Scientist: The target is an alpha/beta fold hydrolase from Streptomyces. Its site is a stretch of helices and loops, largely nonpolar with several arginines, and the binder is a 63-residue helical miniprotein.

Target sequence: MADTARRLTVTSTGGARLATEIDGPEDGPAVVLVHGWTCNTTFWRPVTRRLIDAGHLVVVYDQRGHGNTPPTPGSCSVEALADDLCAVLAATLGDGQRAVVGGHSMGAMTVVAAATRSELRQRAAAALLCSTGTDRLTGESTVLPLRPGAWRRRGQRAFLRTRLPYGPLTPLSRRIIHHITLGPGASPGQVEAVARMVNACPRRARAEWGAVLADLDLADRVPRLDLPVAVVQGTADRLTPPVHAHRIHGRLPRPAGLTELPGIGHMTPVEAADTVAETLTALAKEHL

Starting binder: GISPVVVAVISILVDLAEEFKKGDGSEEDRQDLIRFIRMTQRAFKKYDKKAVRELEKLLKRLQ

This is the structural model for those sequences.
Amino acid sequence: MADTARRLTVTSTGGARLATEIDGPEDGPAVVLVHGWTCNTTFWRPVTRRLIDAGHLVVVYDQRGHGNTPPTPGSCSVEALADDLCAVLAATLGDGQRAVVGGHSMGAMTVVAAATRSELRQRAAAALLCSTGTDRLTGESTVLPLRPGAWRRRGQRAFLRTRLPYGPLTPLSRRIIHHITLGPGASPGQVEAVARMVNACPRRARAEWGAVLADLDLADRVPRLDLPVAVVQGTADRLTPPVHAHRIHGRLPRPAGLTELPGIGHMTPVEAADTVAETLTALAKEHL
Amino acid sequence: GISPVVVAVISILVDLAEEFKKGDGSEEDRQDLIRFIRMTQRAFKKYDKKAVRELEKLLKRLQ
């Protein structure tokens, strides 16, 4: 955790209290980053390190029930995701200030969910969507080694919704997390970092958000995201396979590029931090 | 006992097997489920002998 980071609490709907961090040069082009399911702000560390070194002001926050943001029981919904992003934008950007907004997985779904919100339209000059999907998540996921169909959907739905604790990390649980989240070339350090973060997510929050993901349908909001949007996708992503990136890219009103990363899994900001940071910086240079 | 991640995996397999017994699955679905259970046994073999035995019981119920 950087000694120069400023920490604040951003209030949102339902009384949510979002743990938020701002770091980097105060006058730098701003980037706001949204983590996904079972993650926290440390997920972005490989990317934020690069962005700060490149002169960016960077904002990260913990989603409800993740990291240092307490749960708000009964509030998990796509509208809560959008409310929270808008609250963070309003609290962290000055009058007339705009940012590039990047999201990963559920964090990218957050950007899509907010497509028609006035705060997003006023504040986001461009967006990056990493490793995500807007609908049919249980149908398209390839986590379970079953043929496509109702049985695979049922199993993948159960996976998302389970309230069972993951328990302490073991060599087996690390292999399972590696299979689900990371590409075959991920380093042991990357596996360990992701496994610790995923394991630290409180199981009730994980299950409540997993239920939102199991029923997610934001496809009709993609054409409403009327700003430049880049998409980054790993080819080995089992949670949100490349078909999602192609669907999203084809429906964006202002596509700013689709980058497919051979052999990279679901955790693109960890596995391909250089590419993610370079994409964010390029969007900022073009649109801020 | 069995680790909680292993319990979560076995719970998914049990749920799928129960759905099959309701009679809405094909012979092809049964073979897919058997292959998934056997793959899971191989992955667990060096880590959790109790989990392998529980999965063997599930295989016997599917025949």

Colleague: All structures and binding effects here are computed estimates that only experiments could confirm. Each mutant is compared with the template, the best design so far.

Scientist: Is tryptophan in place of the binder's Met39 a predicted upgrade over the starting template?

Colleague: No, it's a downgrade. Met39, in the second helix, rests against target Pro145. The mutant has no reliable pose, so perhaps a rigid double ring cannot fit where a flexible chain does.

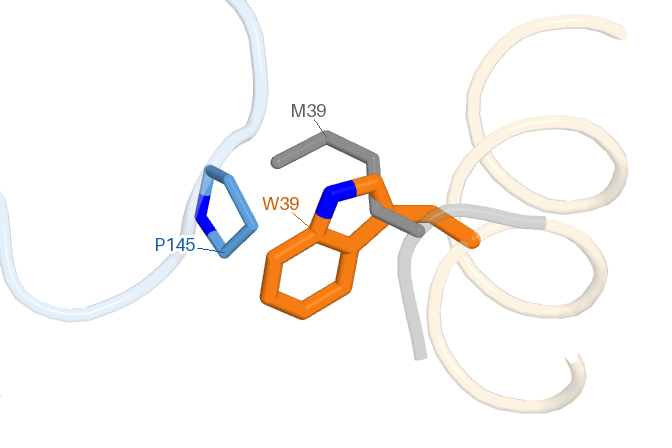
Tryptophan in place of Met39 near Pro145, with the old side chain gray, the new one orange and target residues blue. Dashes in these pictures mark polar contacts in a single prediction; only those that persist from model to model count as bonds in the text.

Scientist: What does tryptophan in place of Val5 do to predicted affinity?

Colleague: Leaves it about the same, so the template stays. Val5, early in the first helix, touches target Ser173 and Ile176. Tryptophan also reaches Tyr166, Ile177 and Ile180, so there seems to be room, but extra contact brings no clear benefit.

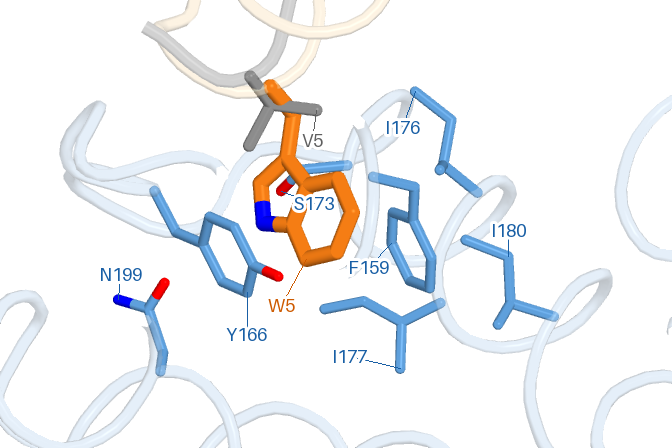
Tryptophan in place of Val5, with target Tyr166, Ser173, Ile176, Ile177 and Ile180.

Scientist: Could isoleucine in place of Glu28, with leucine in place of Phe44, cost the binder some grip?

Colleague: Yes, the predicted grip loosens sharply, and no dependable pose emerges. In the template's second helix, Glu28 forms a salt bridge and a backbone hydrogen bond with target Arg147, while Phe44 lies against Leu172. Losing either the charge or the ring could be responsible.

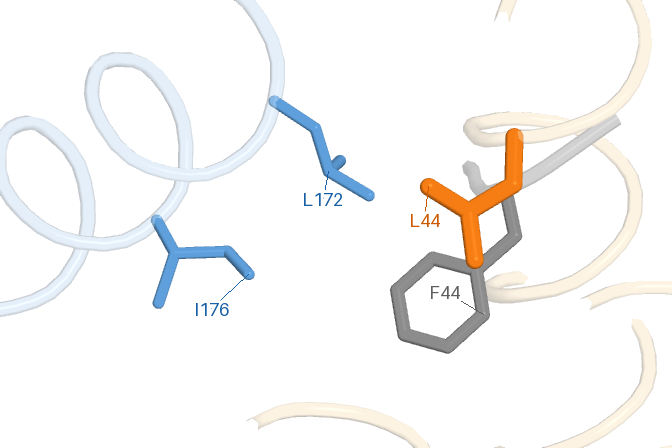
Leucine in place of Phe44, overlaid on the template's pose, with target Leu172 and Ile176.

Scientist: Is it an upgrade to put glutamate in place of Val7, tryptophan in place of both Glu28 and Asp32, and leucine in place of Tyr47?

Colleague: No, it's a large predicted downgrade, with the pose left uncertain. Val7 only grazes target Leu164, but both acids pair with Arg147, and Tyr47, in a loop, covers Pro171, Leu172 and Arg175. Removing those salt bridges is one plausible cause among several.

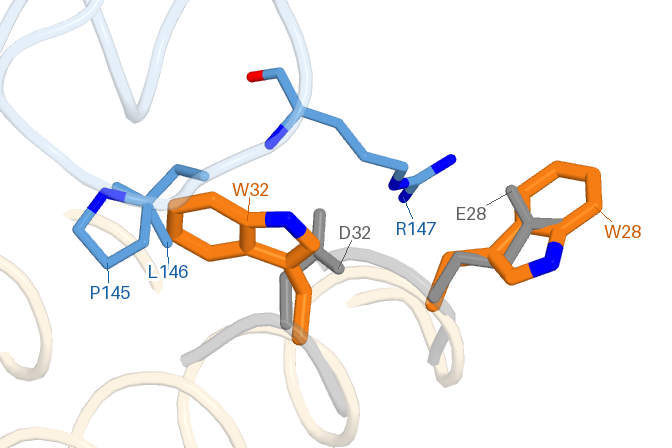
Tryptophan in place of Asp32 and Glu28, overlaid on the template's pose, with target Pro145, Leu146 and Arg147.

Scientist: What about isoleucine in place of both Asp29 and Phe36? What happens to affinity?

Colleague: Predicted affinity falls steeply, and the binder has no convincing placement. Asp29 pairs with target Arg147 and hydrogen-bonds to Trp151, which isoleucine's side chain cannot do. Phe36 spreads across Leu144, Pro145 and Leu146, which a smaller residue may cover poorly.

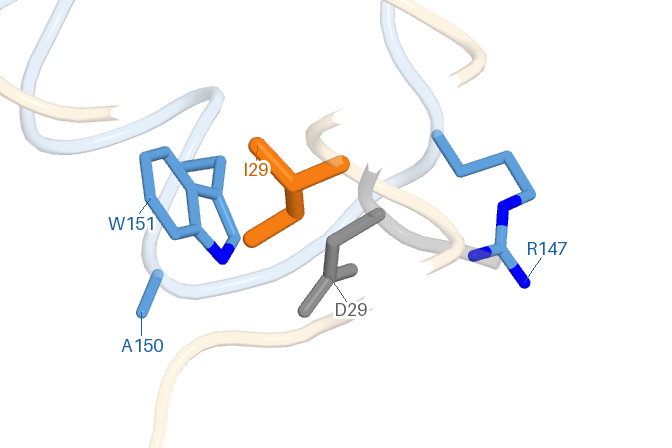
Isoleucine in place of Asp29, overlaid on the template's pose, with target Arg147 and Trp151.

Scientist: Could leucine in place of Lys21 weaken the grip?

Colleague: No, the predicted grip tightens greatly, and this mutant becomes the template. Neither residue at this first-helix position makes lasting contact with the target, so direct contacts don't explain it. Leucine might stabilize the binder's own fold.

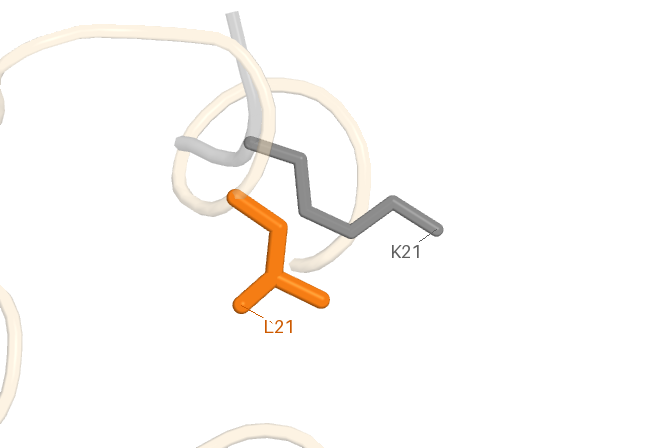
Leucine in place of Lys21, with no target residue close enough to draw.

Scientist: Is tyrosine in place of Leu16 an upgrade on that template?

Colleague: No, it's a major downgrade in the prediction, with no trustworthy pose. Leu16 nestles against target Trp151, Arg154 and Gly155. Glycine lets a neighboring helix come close, which probably leaves too little space for tyrosine.

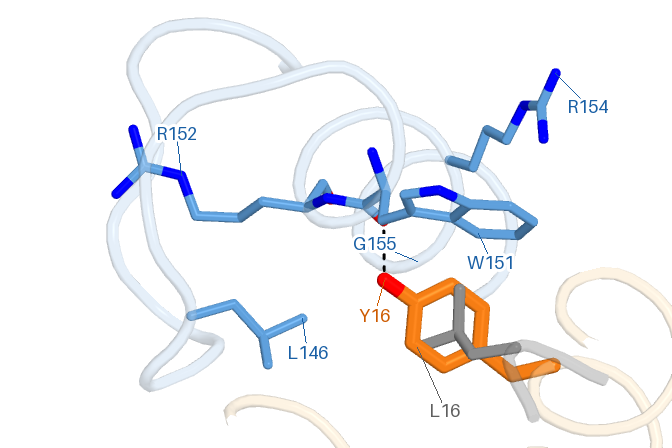
Tyrosine in place of Leu16, with target Trp151, Arg154 and Gly155.

Scientist: Take arginine in place of Val6, phenylalanine in place of Ser11, tryptophan in place of Asp32 and lysine in place of Ala43. What does that do to affinity?

Colleague: It greatly reduces predicted affinity and leaves the docking unresolved. Val6 contacts target Leu172, while Ala43 and Ser11 just brush Leu172 and Leu164, respectively. Asp32 now sits against Leu146 and Arg147, hydrogen-bonding to the latter's backbone. Crowding or added positive charge could hurt, but no single substitution can be blamed.

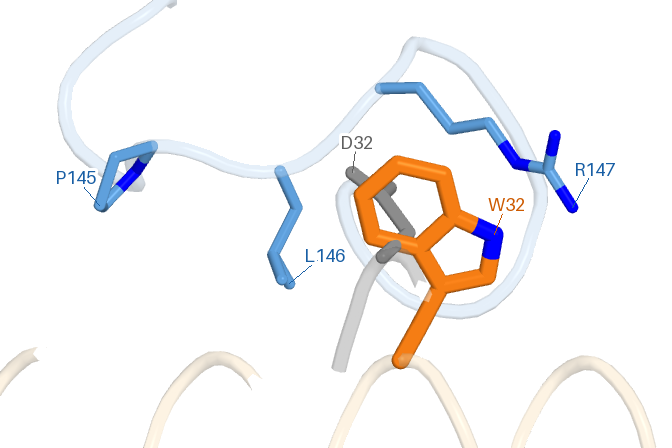
Tryptophan in place of Asp32, with target Pro145, Leu146 and Arg147.

Scientist: Could glutamate in place of both Asp32 and Ala43 cost some grip?

Colleague: Yes, the modelled grip loosens a great deal, despite new salt bridges from Glu32 to target Arg147 and Glu43 to Arg175. Position 32 loses Leu146, and the binder's Pro4, Val5 and Glu19 lose packing against Tyr166, Ile176 and Arg154, respectively. The charge pairs may come at the expense of overall fit.

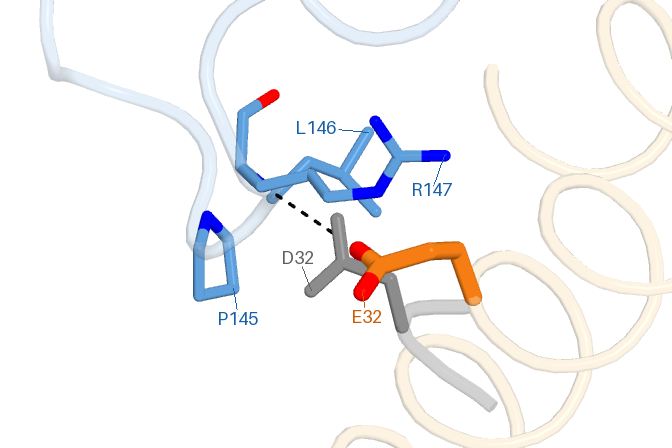
Glutamate in place of Asp32, with target Pro145, Leu146 and Arg147.

Scientist: Are leucines in place of Ile12, Asp29 and Ala43, with glutamine in place of Glu28, an upgrade?

Colleague: No, they're a steep predicted downgrade, without a credible pose. Ile12 fits against target Gly155 and Phe159, where side-chain shape may matter. Glu28 and Ala43 make only glancing contacts in this template, but Asp29 again loses its bonds to Arg147 and Trp151. The effects cannot be separated.

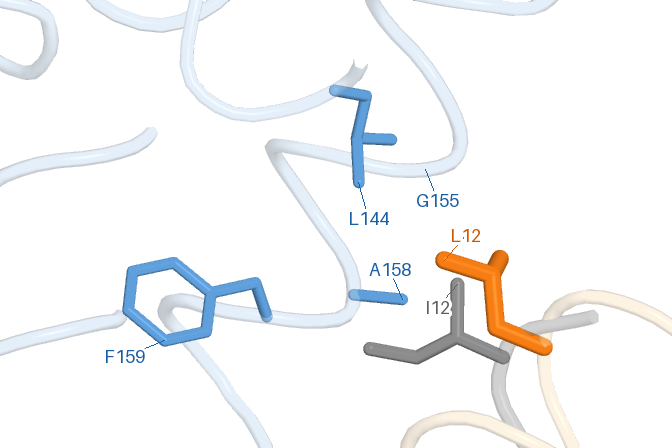
Leucine in place of Ile12, with target Gly155, Ala158 and Phe159.

Scientist: How does affinity respond to valine in place of Ala8 and glutamate in place of Gly23?

Colleague: Predicted affinity rises, and both substitutions enter the template. Valine keeps alanine's contact with target Leu164 and offers more nonpolar surface. Gly23 has no stable partner, whereas Glu23 forms a salt bridge with Arg154, though the binder's Glu19 stops packing on that arginine. Either substitution could supply the gain.

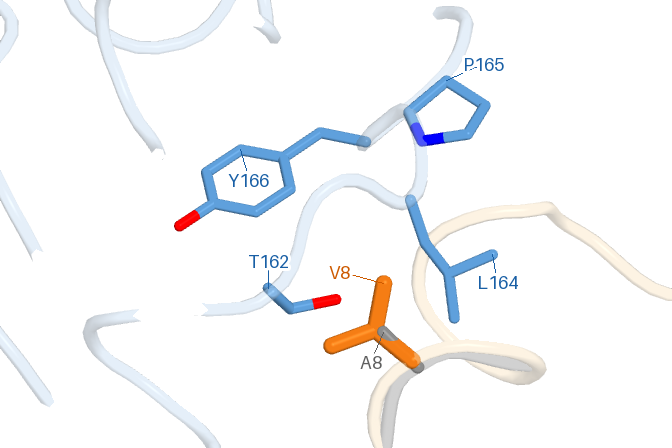
Valine in place of Ala8, with target Thr162, Leu164, Pro165 and Tyr166.

Scientist: Could the grip suffer with serine in place of Gly1, alanine in place of Ile2, isoleucine in place of Val5 and methionine in place of Phe20?

Colleague: No, the predicted grip tightens, and all four carry forward. Positions 1 and 2 stay clear of the target, and Met20 meets Trp151 as phenylalanine does. Ile5 keeps valine's contacts, including a backbone hydrogen bond with Tyr166, and adds packing on Tyr166 and Ile177. Val8 also gains Thr162 and Tyr166. Snugger packing may explain it, although tryptophan at position 5 shows that reach alone isn't enough.

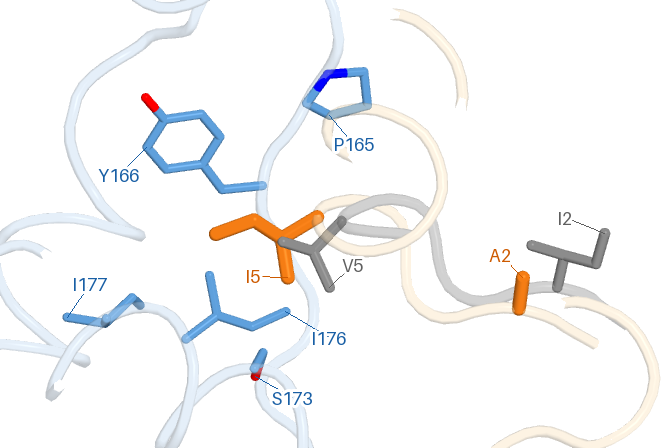
Isoleucine in place of Val5 and alanine in place of Ile2, with target Tyr166, Ser173, Ile176 and Ile177.

Scientist: Is lysine in place of Asp32 an upgrade?

Colleague: No, it's a severe predicted downgrade, and the pose becomes doubtful. Aspartate tucks against target Leu146 and hydrogen-bonds to the Arg147 backbone. Lysine cannot accept that bond and brings positive charge near the arginine. Given the glutamate mutant, short length may matter as well as charge.

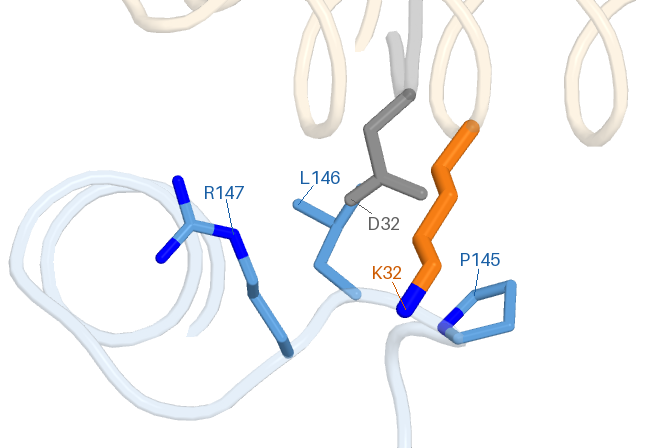
Lysine in place of Asp32, with target Pro145, Leu146 and Arg147.

Scientist: What do aspartate in place of Glu28 and tryptophan in place of Phe36 do to affinity?

Colleague: They reduce it, by prediction. Both keep their partners, target Arg147 and Leu144 through Leu146, respectively. But binder Glu19 loses its salt bridge to Arg154, Asp29 its hydrogen bond to Trp151, and Asp32 its packing on Leu146. Binder Arg35 also comes near the like-charged Arg147. Conservative substitutions can apparently unsettle other contacts.

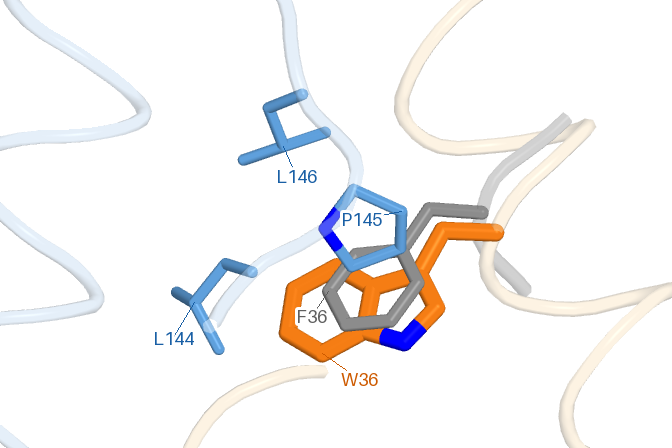
Tryptophan in place of Phe36, with target Leu144, Pro145 and Leu146.

Scientist: Could tyrosine in place of Arg35 cost some grip?

Colleague: Yes, the computed grip loosens. Arg35, in the second helix, hydrogen-bonds to the backbone of target Pro145, which tyrosine scarcely reaches. The Glu19 bridge to Arg154 and the Asp32 contact with Leu146 also disappear, suggesting that arginine helps seat the binder.

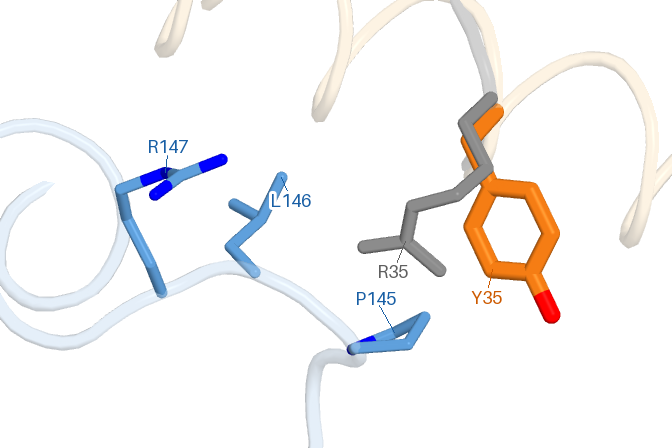
Tyrosine in place of Arg35, with target Pro145, Leu146 and Arg147.

Scientist: Is it an upgrade to put isoleucine in place of Pro4, lysine in place of Ile5, tryptophan in place of Glu23 and phenylalanine in place of Tyr47?

Colleague: No, it's a large predicted downgrade. Position 4 leaves the target loop from Pro165 to Pro168, position 5 loses its nonpolar patch, and position 23 loses Arg154. Phe47 retains only Leu172. Binder Val7 gains Leu164, but Glu19 loses its salt bridge and Phe44 loses Ile176. Lysine seems ill-suited to that patch, though any of the four could contribute.

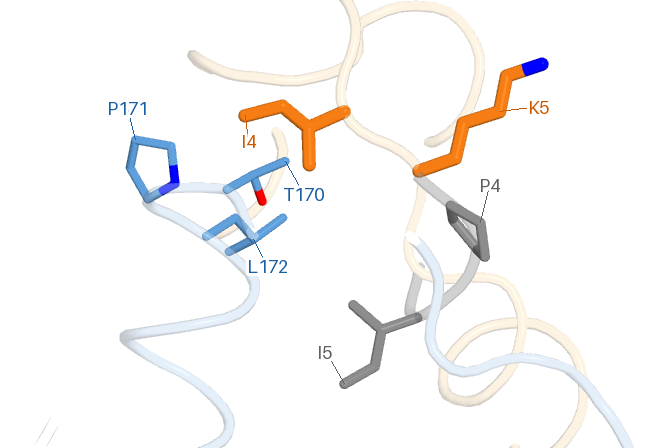
Lysine in place of Ile5 and isoleucine in place of Pro4, with the template overlaid on the mutant's pose, near target Thr170, Pro171 and Leu172.

Scientist: Which design comes out best?

Colleague: The template carrying Ser1, Ala2, Ile5, Val8, Met20, Leu21 and Glu23. It has a confidently modelled interface and is predicted to bind far better than the starting design.

Final binder: SASPIVVVVISILVDLAEEMLKEDGSEEDRQDLIRFIRMTQRAFKKYDKKAVRELEKLLKRLQ

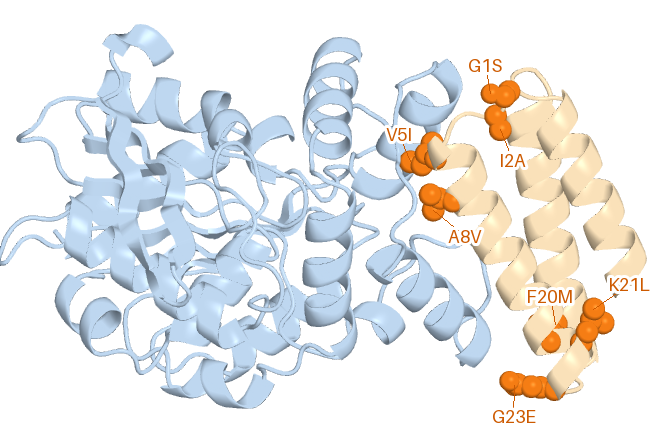
The final complex, with the target pale blue, the binder pale orange and side chains that differ from the start as orange spheres.

Scientist: What does this target want from a binder?

Colleague: The predictions favor compact nonpolar residues along the first helix: Pro4, Ile5 and Val8 around target Tyr166, and Ile12 and Leu16 by Gly155. Met20 meets Trp151, and leucine is preferred at 21, off the interface. Further along the binder, Phe36 and Met39 cover target Pro145, while Phe44 and Tyr47 cover Leu172.

On the polar side, they favor Glu19 and Glu23 facing target Arg154, Glu28 and Asp32 at Arg147, Asp29 bonding to Trp151, and Arg35 reaching the Pro145 backbone. They disfavor bulky rings at 16 and 39, tyrosine at 35, lysine at 32 and, less certainly, stripping out the acids or adding salt bridges at the cost of packing.